Student: The target is the heme-binding domain of probable cytochrome b5 2 from Schizosaccharomyces pombe: EKTITVEEVLKHNTRDDLYIVVKDKVYDISKFLDAHPGGEEVLVDLAGRDASGPFEDVGHSEDAQELLEKFYIGNLL

The starting binder is an antibody Fv, numbered sequentially along each chain: VH: EVQLQQSGAELARPGASVKLSCKASGYTFTKSEIQWVKQRPGQGLEWIGAIDPNSGKARYIQNFKGKATLTADKSSSTAYMQLSSLASEDSAVYYCARAPILLLYVIVDYWGQGTSVTVSS VL: DIVMTQSPASLSMAIGEKVTIRCITSTDIGFVLNWYQQKPGEPPKLLISEATKLRPGVPSRFSSSGYGTDFVFTIENMLSEDVADYYCLQLFLLPLTFGGGTKLEIK

In silico complex, binder last:
């Protein structure tokens, strides 16, 4: 069970090194960004930040959180 | 109301180029991608590529690299696809479609009416 | 590229019968799959997004289930207006890829 600080998350904010936070969990989506259908710029804008609001605003279901778990790396401290 | 209005039918000679347009309205143009899809008569749907109107970045399926060029004009909310070196196999209906961006994927939800391209020998 | 195997390629059904169309993907795409209806001379219309989410205004006789690699699209109680071509589309990874389509006709 890994914990990651807000300071550490904020360091990962580029196209090649991209962390986001949803509901206090930290996700590394770096390796899928180039193959990701669209939205690259939106994801880069959320890099290193809490994406919970945007995640809810776009209407992601509970199933969307299960998909997101494929990129899970730890919990926010 | 979301609308994608595509340009009119094109008749072209082999080897020519055509530039198709797709004018968007009813939504914030830069918050969605524009997808392009080919359909030959009596055939299925084939994804060509997509463009992010905000950055101008485009992605293409391999078969269309060098064949199609995608651009977008933010000021007119219009996306374009240029098809080069036209051949008979390029005769098809070409659709543009809107893809609102969710964080992990896109949803292609609204389609233009299609533009027919006919390449005559 | 993710290969989408859609079956059957064509289907003849009587009014009131249940229609079943299947889409098998070459890799796990989670739920990131759409179903489209296309009538002659018209663009595709999105019926179902995210594998199971019925779009606003789409009749409840349409449904879909599945996750991962195996997806099933269903029309309960077929109507004449359901005569169309149907396509699945995966939107998980580029390039986006369509199934080969299913032509639905009245028997």
């Amino acid at each position: 069970e890994k914990t990651i600080t807000v300071e550490e998350v904020l360091k990962h904010n580029t196209r090649d090194d991209l962390y986001i936070v949803v509901k206090d969990k930290v996700y590394d989506i770096s390796k899928f960004l180039d193959a990701h259908p669209g939205g690259e710029e939106v994801l880069v804008d959320l890099a290193g930040r809490d994406a919970s609001g945007p995640f809810e605003d776009v209407g992601h279901s509970e199933d969307a959180q299960e998909l997101l778990e494929k990129f899970y790396i730890g919990n926010l401290l | 109301e979301v609308q994608l209005q595509q340009s009119g039918a094109e008749l072209a000679r082999p080897g020519a180029s055509v530039k198709l347009s797709c004018k968007a309205s009813g939504y914030t143009f830069t918050k969605s991608e524009i997808q392009w899809v080919k359909q030959r008569p009596g055939q299925g749907l084939e994804w060509i590529g997509a463009i992010d109107p905000n950055s101008g970045k485009a992605r293409y399926i391999q078969n269309f690299k060098g064949k199609a060029t995608l651009t977008a004009d933010k000021s007119s909310s219009t996306a374009y696809m240029q098809l080069s070196s036209l051949a008979s196999e390029d005769s098809a209906v070409y659709y543009c479609a809107r893809a609102p961006i969710l964080l992990l994927y896109v949803i292609v939800d609204y389609w233009g009416q299609g533009t027919s391209v006919t390449v005559s020998s | 590229d993710i290969v989408m195997t859609q079956s059957p390629a064509s289907l003849s059904m009587a009014i009131g019968e249940k229609v079943t169309i299947r889409c098998i993907t070459s890799t796990d795409i989670g739920f990131v799959l759409n179903w489209y209806q296309q009538k002659p001379g018209e663009p595709p219309k999105l019926l179902i997004s995210e594998a199971t989410k019925l779009r606003p205004g789409v009749p409840s006789r349409f449904s879909s289930s599945g996750y991962g690699t195996d997806f099933v699209f269903t029309i309960e109680n077929m109507l004449s207006e359901d005569v169309a071509d149907y396509y699945c589309l995966q939107l998980f990874l580029l390039p986006l890829t369509f199934g080969g389509g299913t032509k639905l006709e009245i028997k």

Where do they meet?

Tutor: Heavy-chain CDR3 lies against a hydrophobic patch that includes target L43, F55 and L68. Other loops surround the target's A35 to G38 stretch, beside its acidic E40 and E41. Nothing here is measured in a lab: the structures are predicted, and each effect is judged by computation.

Student: The first round is heavy-chain R59I with light-chain F31H. The arginine forms a salt bridge with target E40, and the phenylalanine rests on target D63, A64 and L67. Is the pair likely to make the binder stickier?

Tutor: No, it is predicted to be less sticky, so the start remains the parent, the design we build on. No reliable pose emerges, but losing either the bridge or the aromatic packing could be responsible.

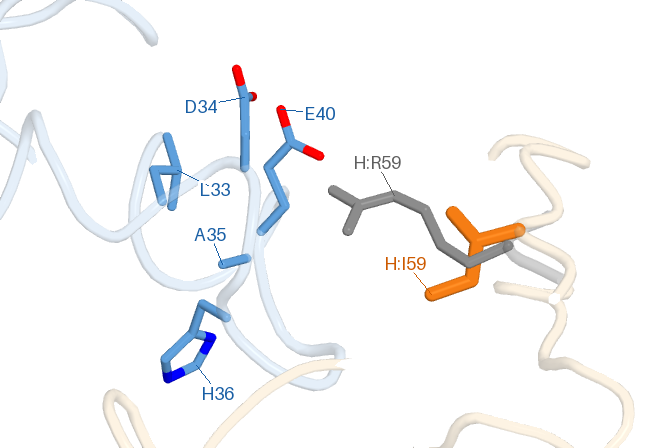
Heavy-chain R59I is overlaid on the parent's pose near target H36 and E40, with the old side chain gray, the new one orange and target residues blue. These views use one predicted model apiece and draw its polar contacts as dashes; the text goes by what most predictions agree on, which may be fewer bonds.

Student: In heavy-chain L102K with light-chain L91D, the first leucine contacts target V58 and H60, and the second grazes target P37. Which way does binding move?

Tutor: Upward: predicted binding improves, and this becomes the parent. The lysine still lies against target H60, and its backbone hydrogen-bonds to target H36, while the aspartate only grazes target P37. Lysine may keep some packing while suiting an acidic target, though neither mutation is tested alone.

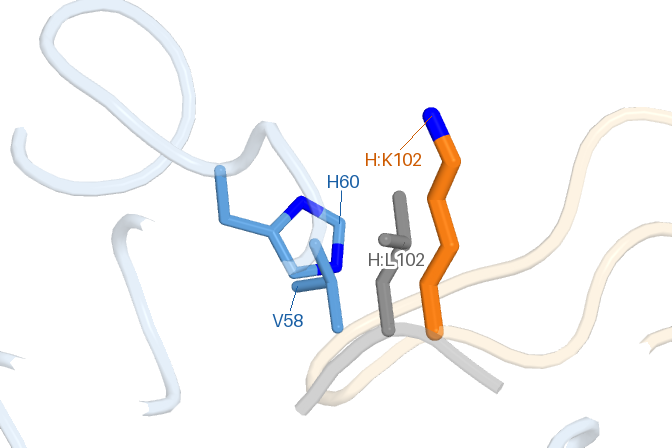
Heavy-chain L102K is shown with target V58 and H60.

Student: Next is heavy-chain L103P with light-chain F92P. The leucine contacts target L43, L46, P54 and F55, and its backbone bonds to target H36 and H60. The phenylalanine touches target F32. What's the effect?

Tutor: Negative, and strongly so in the prediction, with no dependable pose. Proline lacks an amide hydrogen and restricts the backbone, so it may distort either loop.

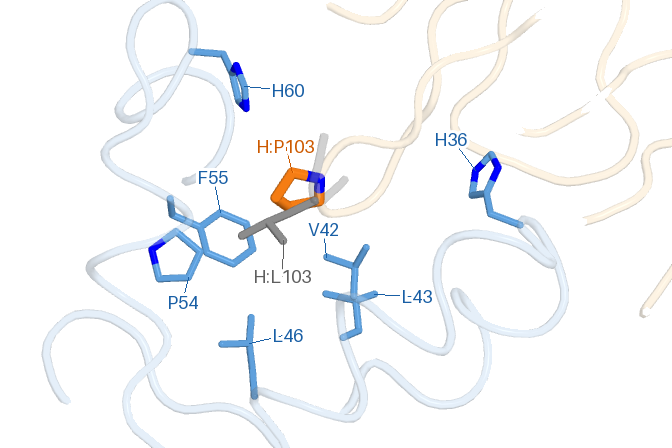
Heavy-chain L103P is shown with target H36, L43, F55 and H60.

Student: Heavy-chain L103R/L104M changes that same leucine and its neighbor, which contacts target F55, H60, A64, L67 and L68. Is that likely to be stickier?

Tutor: No, it is expected to be far less sticky. Its placement is uncertain, but burying arginine's charge among hydrophobic residues is a plausible cost.

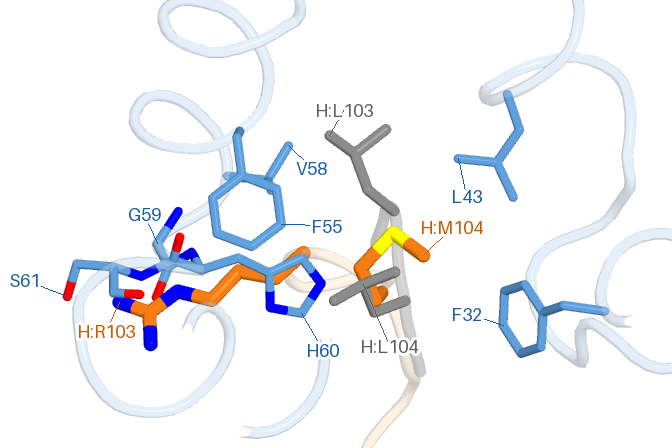
Heavy-chain L103R/L104M is overlaid on the parent's pose near target F32, L43, F55 and H60.

Student: Heavy-chain S55N/L104Q replaces a serine skimming target E41 and the leucine beside target L67 and L68. Which direction does binding take?

Tutor: Downward: computed binding deteriorates sharply. There is no trustworthy pose, though a polar amide probably suits that greasy patch poorly.

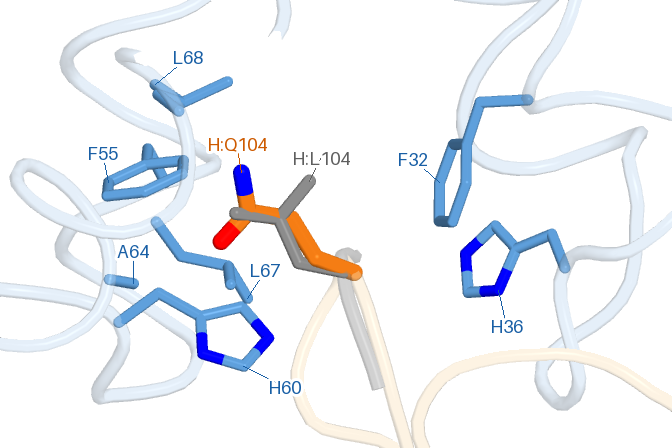
Heavy-chain L104Q is overlaid on the parent's pose near target F55, L67 and L68.

Student: Heavy-chain I101V/L104N changes that leucine again, plus an isoleucine brushing target G38 and V42. The effect?

Tutor: Negative, by a wide predicted margin. The contacts are unresolved, but the result again fits a need for hydrophobic bulk at heavy-chain 104.

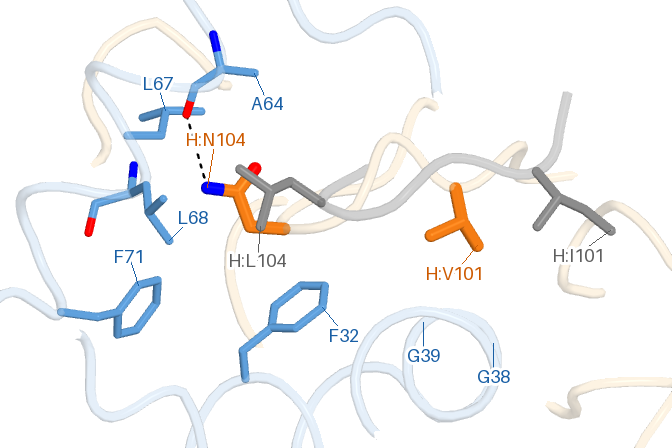
Heavy-chain I101V/L104N is shown with target F32, G38, L67 and L68.

Student: Take heavy-chain D52N with light-chain F92H. The aspartate sits near target E41, and the phenylalanine touches target F32. Is this likely to be stickier?

Tutor: Yes, it is predicted to be stickier and becomes the parent. The asparagine lightly touches target G38 and E41. The histidine keeps the target F32 contact and hydrogen-bonds to target K70, which loses its salt bridge to light-chain D28. Relief of charge repulsion, the new bond, or both may help.

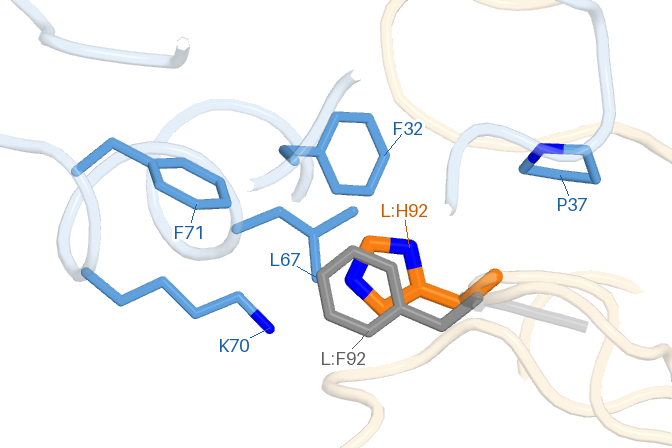
Light-chain F92H is shown with target F32 and K70.

Student: Now heavy-chain K102N with light-chain I29A. The lysine contacts target H36, V58 and H60, while the isoleucine just reaches target L67. Which way does binding go?

Tutor: Downward in the prediction. The asparagine keeps similar neighbors, the alanine makes no lasting contact, and light-chain H92 lets go of target F32 and K70. The light chain may be seated less well.

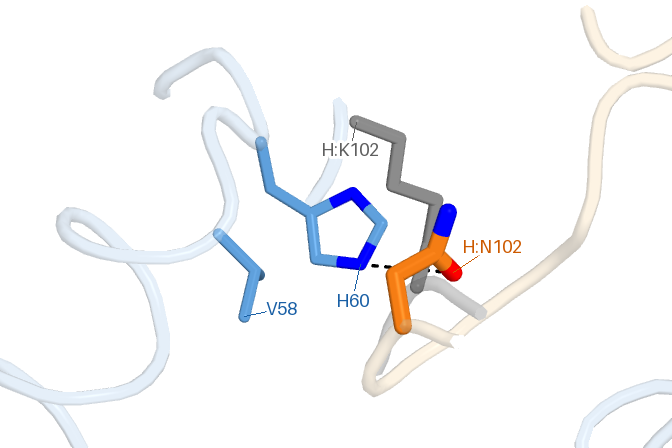
Heavy-chain K102N is shown with target V58 and H60.

Student: In heavy-chain I101L with light-chain V32H, the isoleucine rests on target G38 and the valine on target L67. What's the effect?

Tutor: Strongly negative, as modelled, with no settled pose. Altered branching or a larger polar ring might disrupt a close fit.

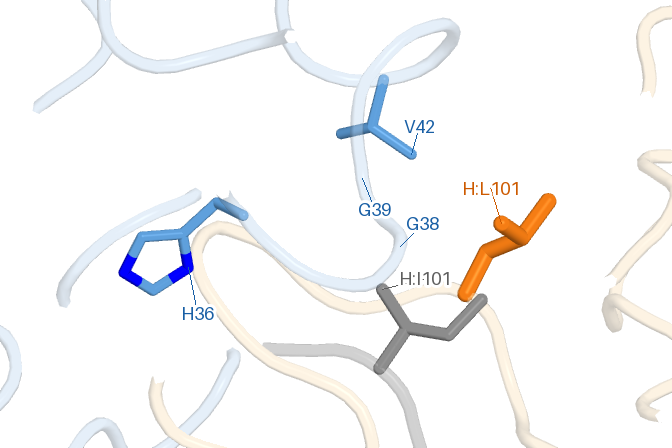
Heavy-chain I101L is shown with target G38 and V42.

Student: Consider heavy-chain S55I with light-chain L94G. The serine hydrogen-bonds to target E41. The leucine covers target A35, H36 and P37, bonding backbone to backbone with the alanine. Stickier?

Tutor: No, it is predicted to be much less sticky and cannot be placed reliably. Glycine removes a packing side chain and isoleucine removes a hydroxyl, so either could matter.

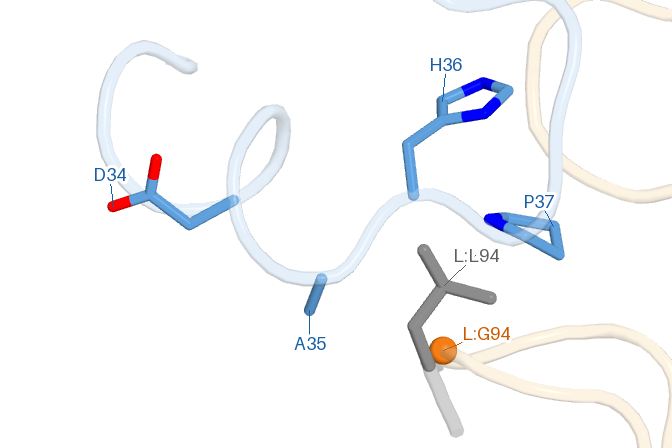
Light-chain L94G is shown with target A35, H36 and P37.

Student: In heavy-chain E33K with light-chain L96F, the glutamate lies against target G38 and the leucine grazes target P37. Up or down?

Tutor: Down, steeply, for predicted binding. The lysine gains a salt bridge to target E40 and the phenylalanine meets target P37, but heavy-chain R59, I101 and K102 lose contacts along target H36 to G38. Those losses may outweigh the gains.

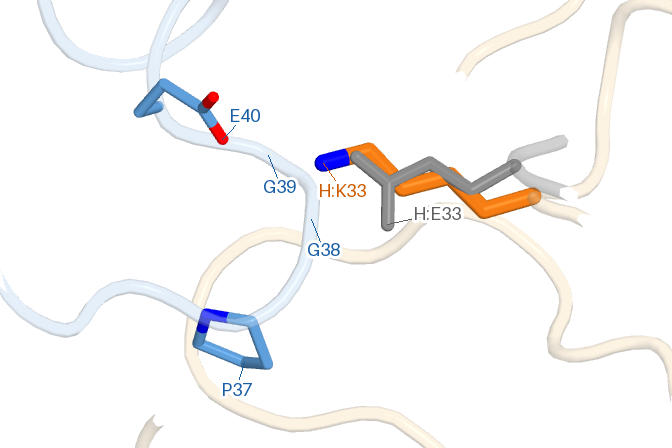
Heavy-chain E33K is shown with target G38 and E40.

Student: Heavy-chain E33D/R59S changes that glutamate and the arginine, which now bonds to the backbone of target H36 and P37. In a word?

Tutor: Negative, by prediction. The aspartate only skims target P37 and G38, and the serine has no stable contact. Both may be too short.

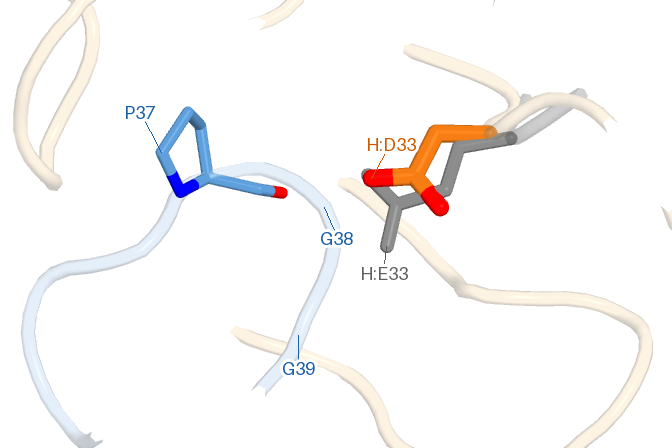
Heavy-chain E33D is shown with target P37 and G38.

Student: Heavy-chain E33Q/P100I replaces the glutamate on target G38 and a proline with no regular target contact. Is it likely to be stickier?

Tutor: Yes, the prediction is stickier, making this the parent. The glutamine hydrogen-bonds to the backbone of target P37, while heavy-chain R59 trades its bond there for a salt bridge with target E41. The isoleucine has no regular contact either, but might contribute by reshaping the loop.

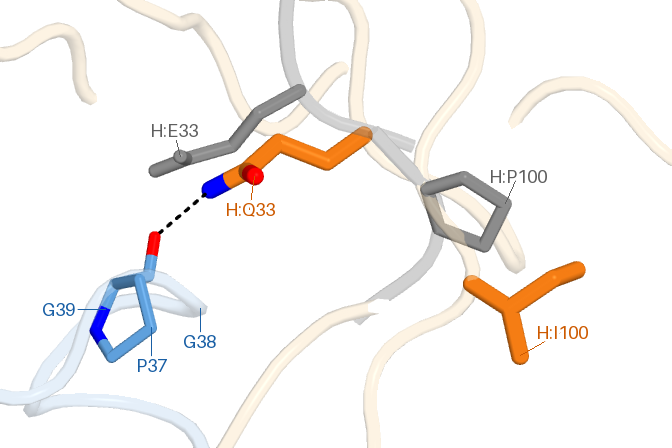
Heavy-chain E33Q/P100I is shown with target P37, G38 and G39.

Student: In heavy-chain L104V/Y105S, the leucine contacts target F32, L67, L68 and F71, and the tyrosine touches target L67. Which direction?

Tutor: Downward: modelled binding falls a long way. The valine reaches target F32, A64 and L68, and the serine brushes target H36 and P37. Neither holds target L67, suggesting that smaller side chains underfill the patch.

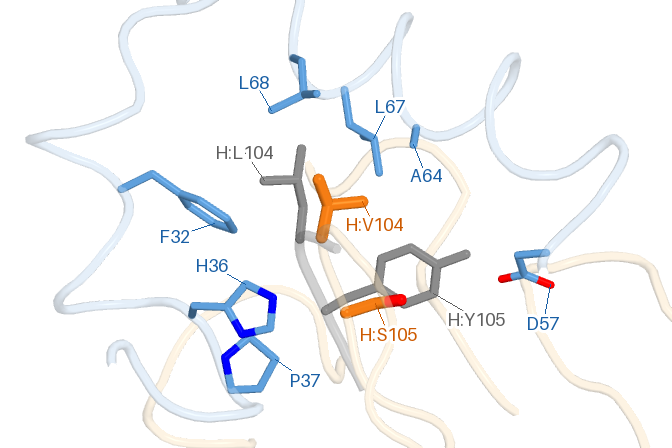
Heavy-chain L104V/Y105S is shown with target F32, L67 and L68.

Student: What about heavy-chain L103I with light-chain L96Y? The first leucine nestles among target I20, L43, A51, F55, V58 and L68, and the second grazes target P37. What's the effect?

Tutor: Very negative, as computed. The isoleucine keeps a backbone bond to target H36 but packs against only target L43 and F55. The tyrosine hardly reaches target H36, and several contacts with target E41 vanish. Leucine's shape may matter, or the tyrosine's bulk may shift the binder.

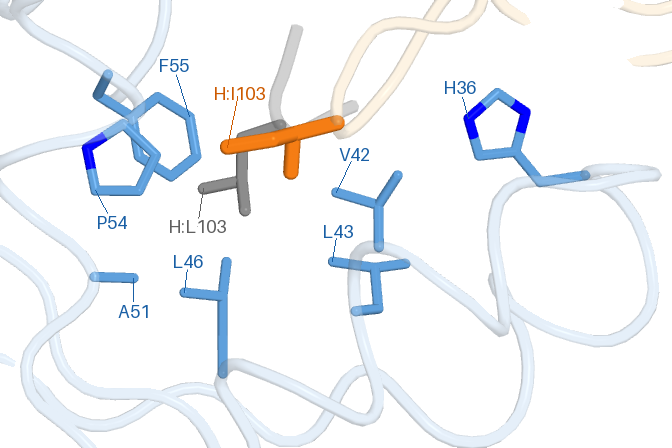
Heavy-chain L103I is shown with target H36, L43 and F55.

Student: In heavy-chain S55K with light-chain L93V, the serine bonds to target E41 and the leucine contacts target F32 and A35. Stickier?

Tutor: No, predicted binding is about unchanged, and the parent stays. The lysine forms a salt bridge with target D45 while the valine packs more loosely, so the two may cancel.

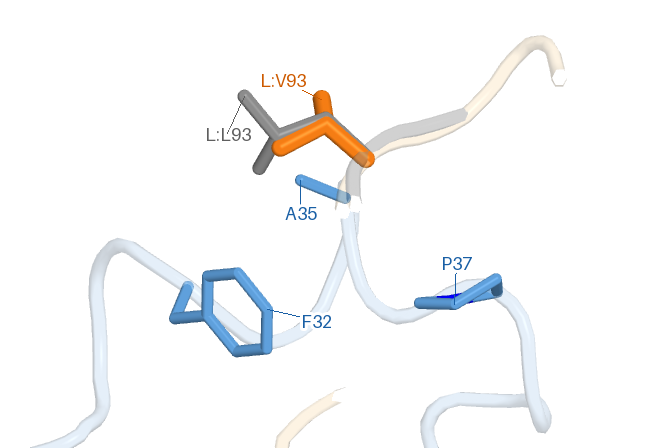
Light-chain L93V is shown with target F32, A35 and P37.

Student: Which design comes out best overall?

Tutor: The one carrying heavy-chain E33Q/D52N/P100I/L102K and light-chain L91D/F92H: VH: EVQLQQSGAELARPGASVKLSCKASGYTFTKSQIQWVKQRPGQGLEWIGAINPNSGKARYIQNFKGKATLTADKSSSTAYMQLSSLASEDSAVYYCARAIIKLLYVIVDYWGQGTSVTVSS VL: DIVMTQSPASLSMAIGEKVTIRCITSTDIGFVLNWYQQKPGEPPKLLISEATKLRPGVPSRFSSSGYGTDFVFTIENMLSEDVADYYCLQDHLLPLTFGGGTKLEIK

Its predicted binding is far better than the start's, with moderate confidence in the interface.

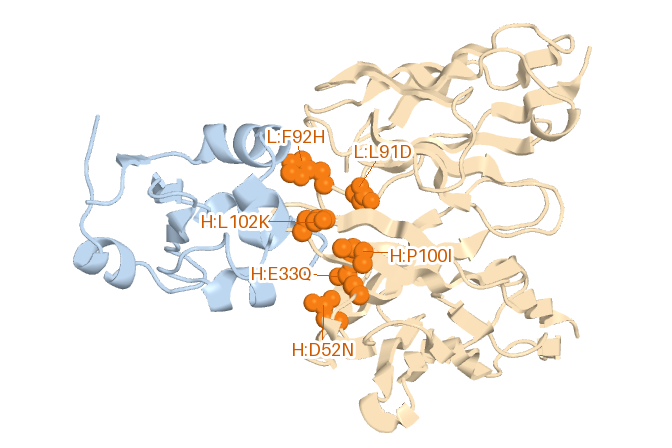
The final complex shows the target in pale blue, the binder in pale orange and side chains that differ from the start as orange spheres.

Student: So what does this target want from a binder?

Tutor: The predictions favor leucines at heavy-chain 103 and 104, filling the hydrophobic patch around target F32, L43, F55 and L68. They favor nonpolar or aromatic support from heavy-chain Y105 and light-chain F31 and V32 on target L67, and from light-chain L94 on target A35 to P37.

Around target P37 to E41, they prefer neutral amides at heavy-chain 33 and 52 and arginine at heavy-chain 59. Heavy-chain K102 and light-chain H92 also accompany gains. Since the mutations come in pairs, each individual preference is an inference.

They disfavor polar, charged, smaller or beta-branched replacements for the two central leucines, proline or glycine at packing positions, and new salt bridges that come at the expense of contacts along target H36 to G38.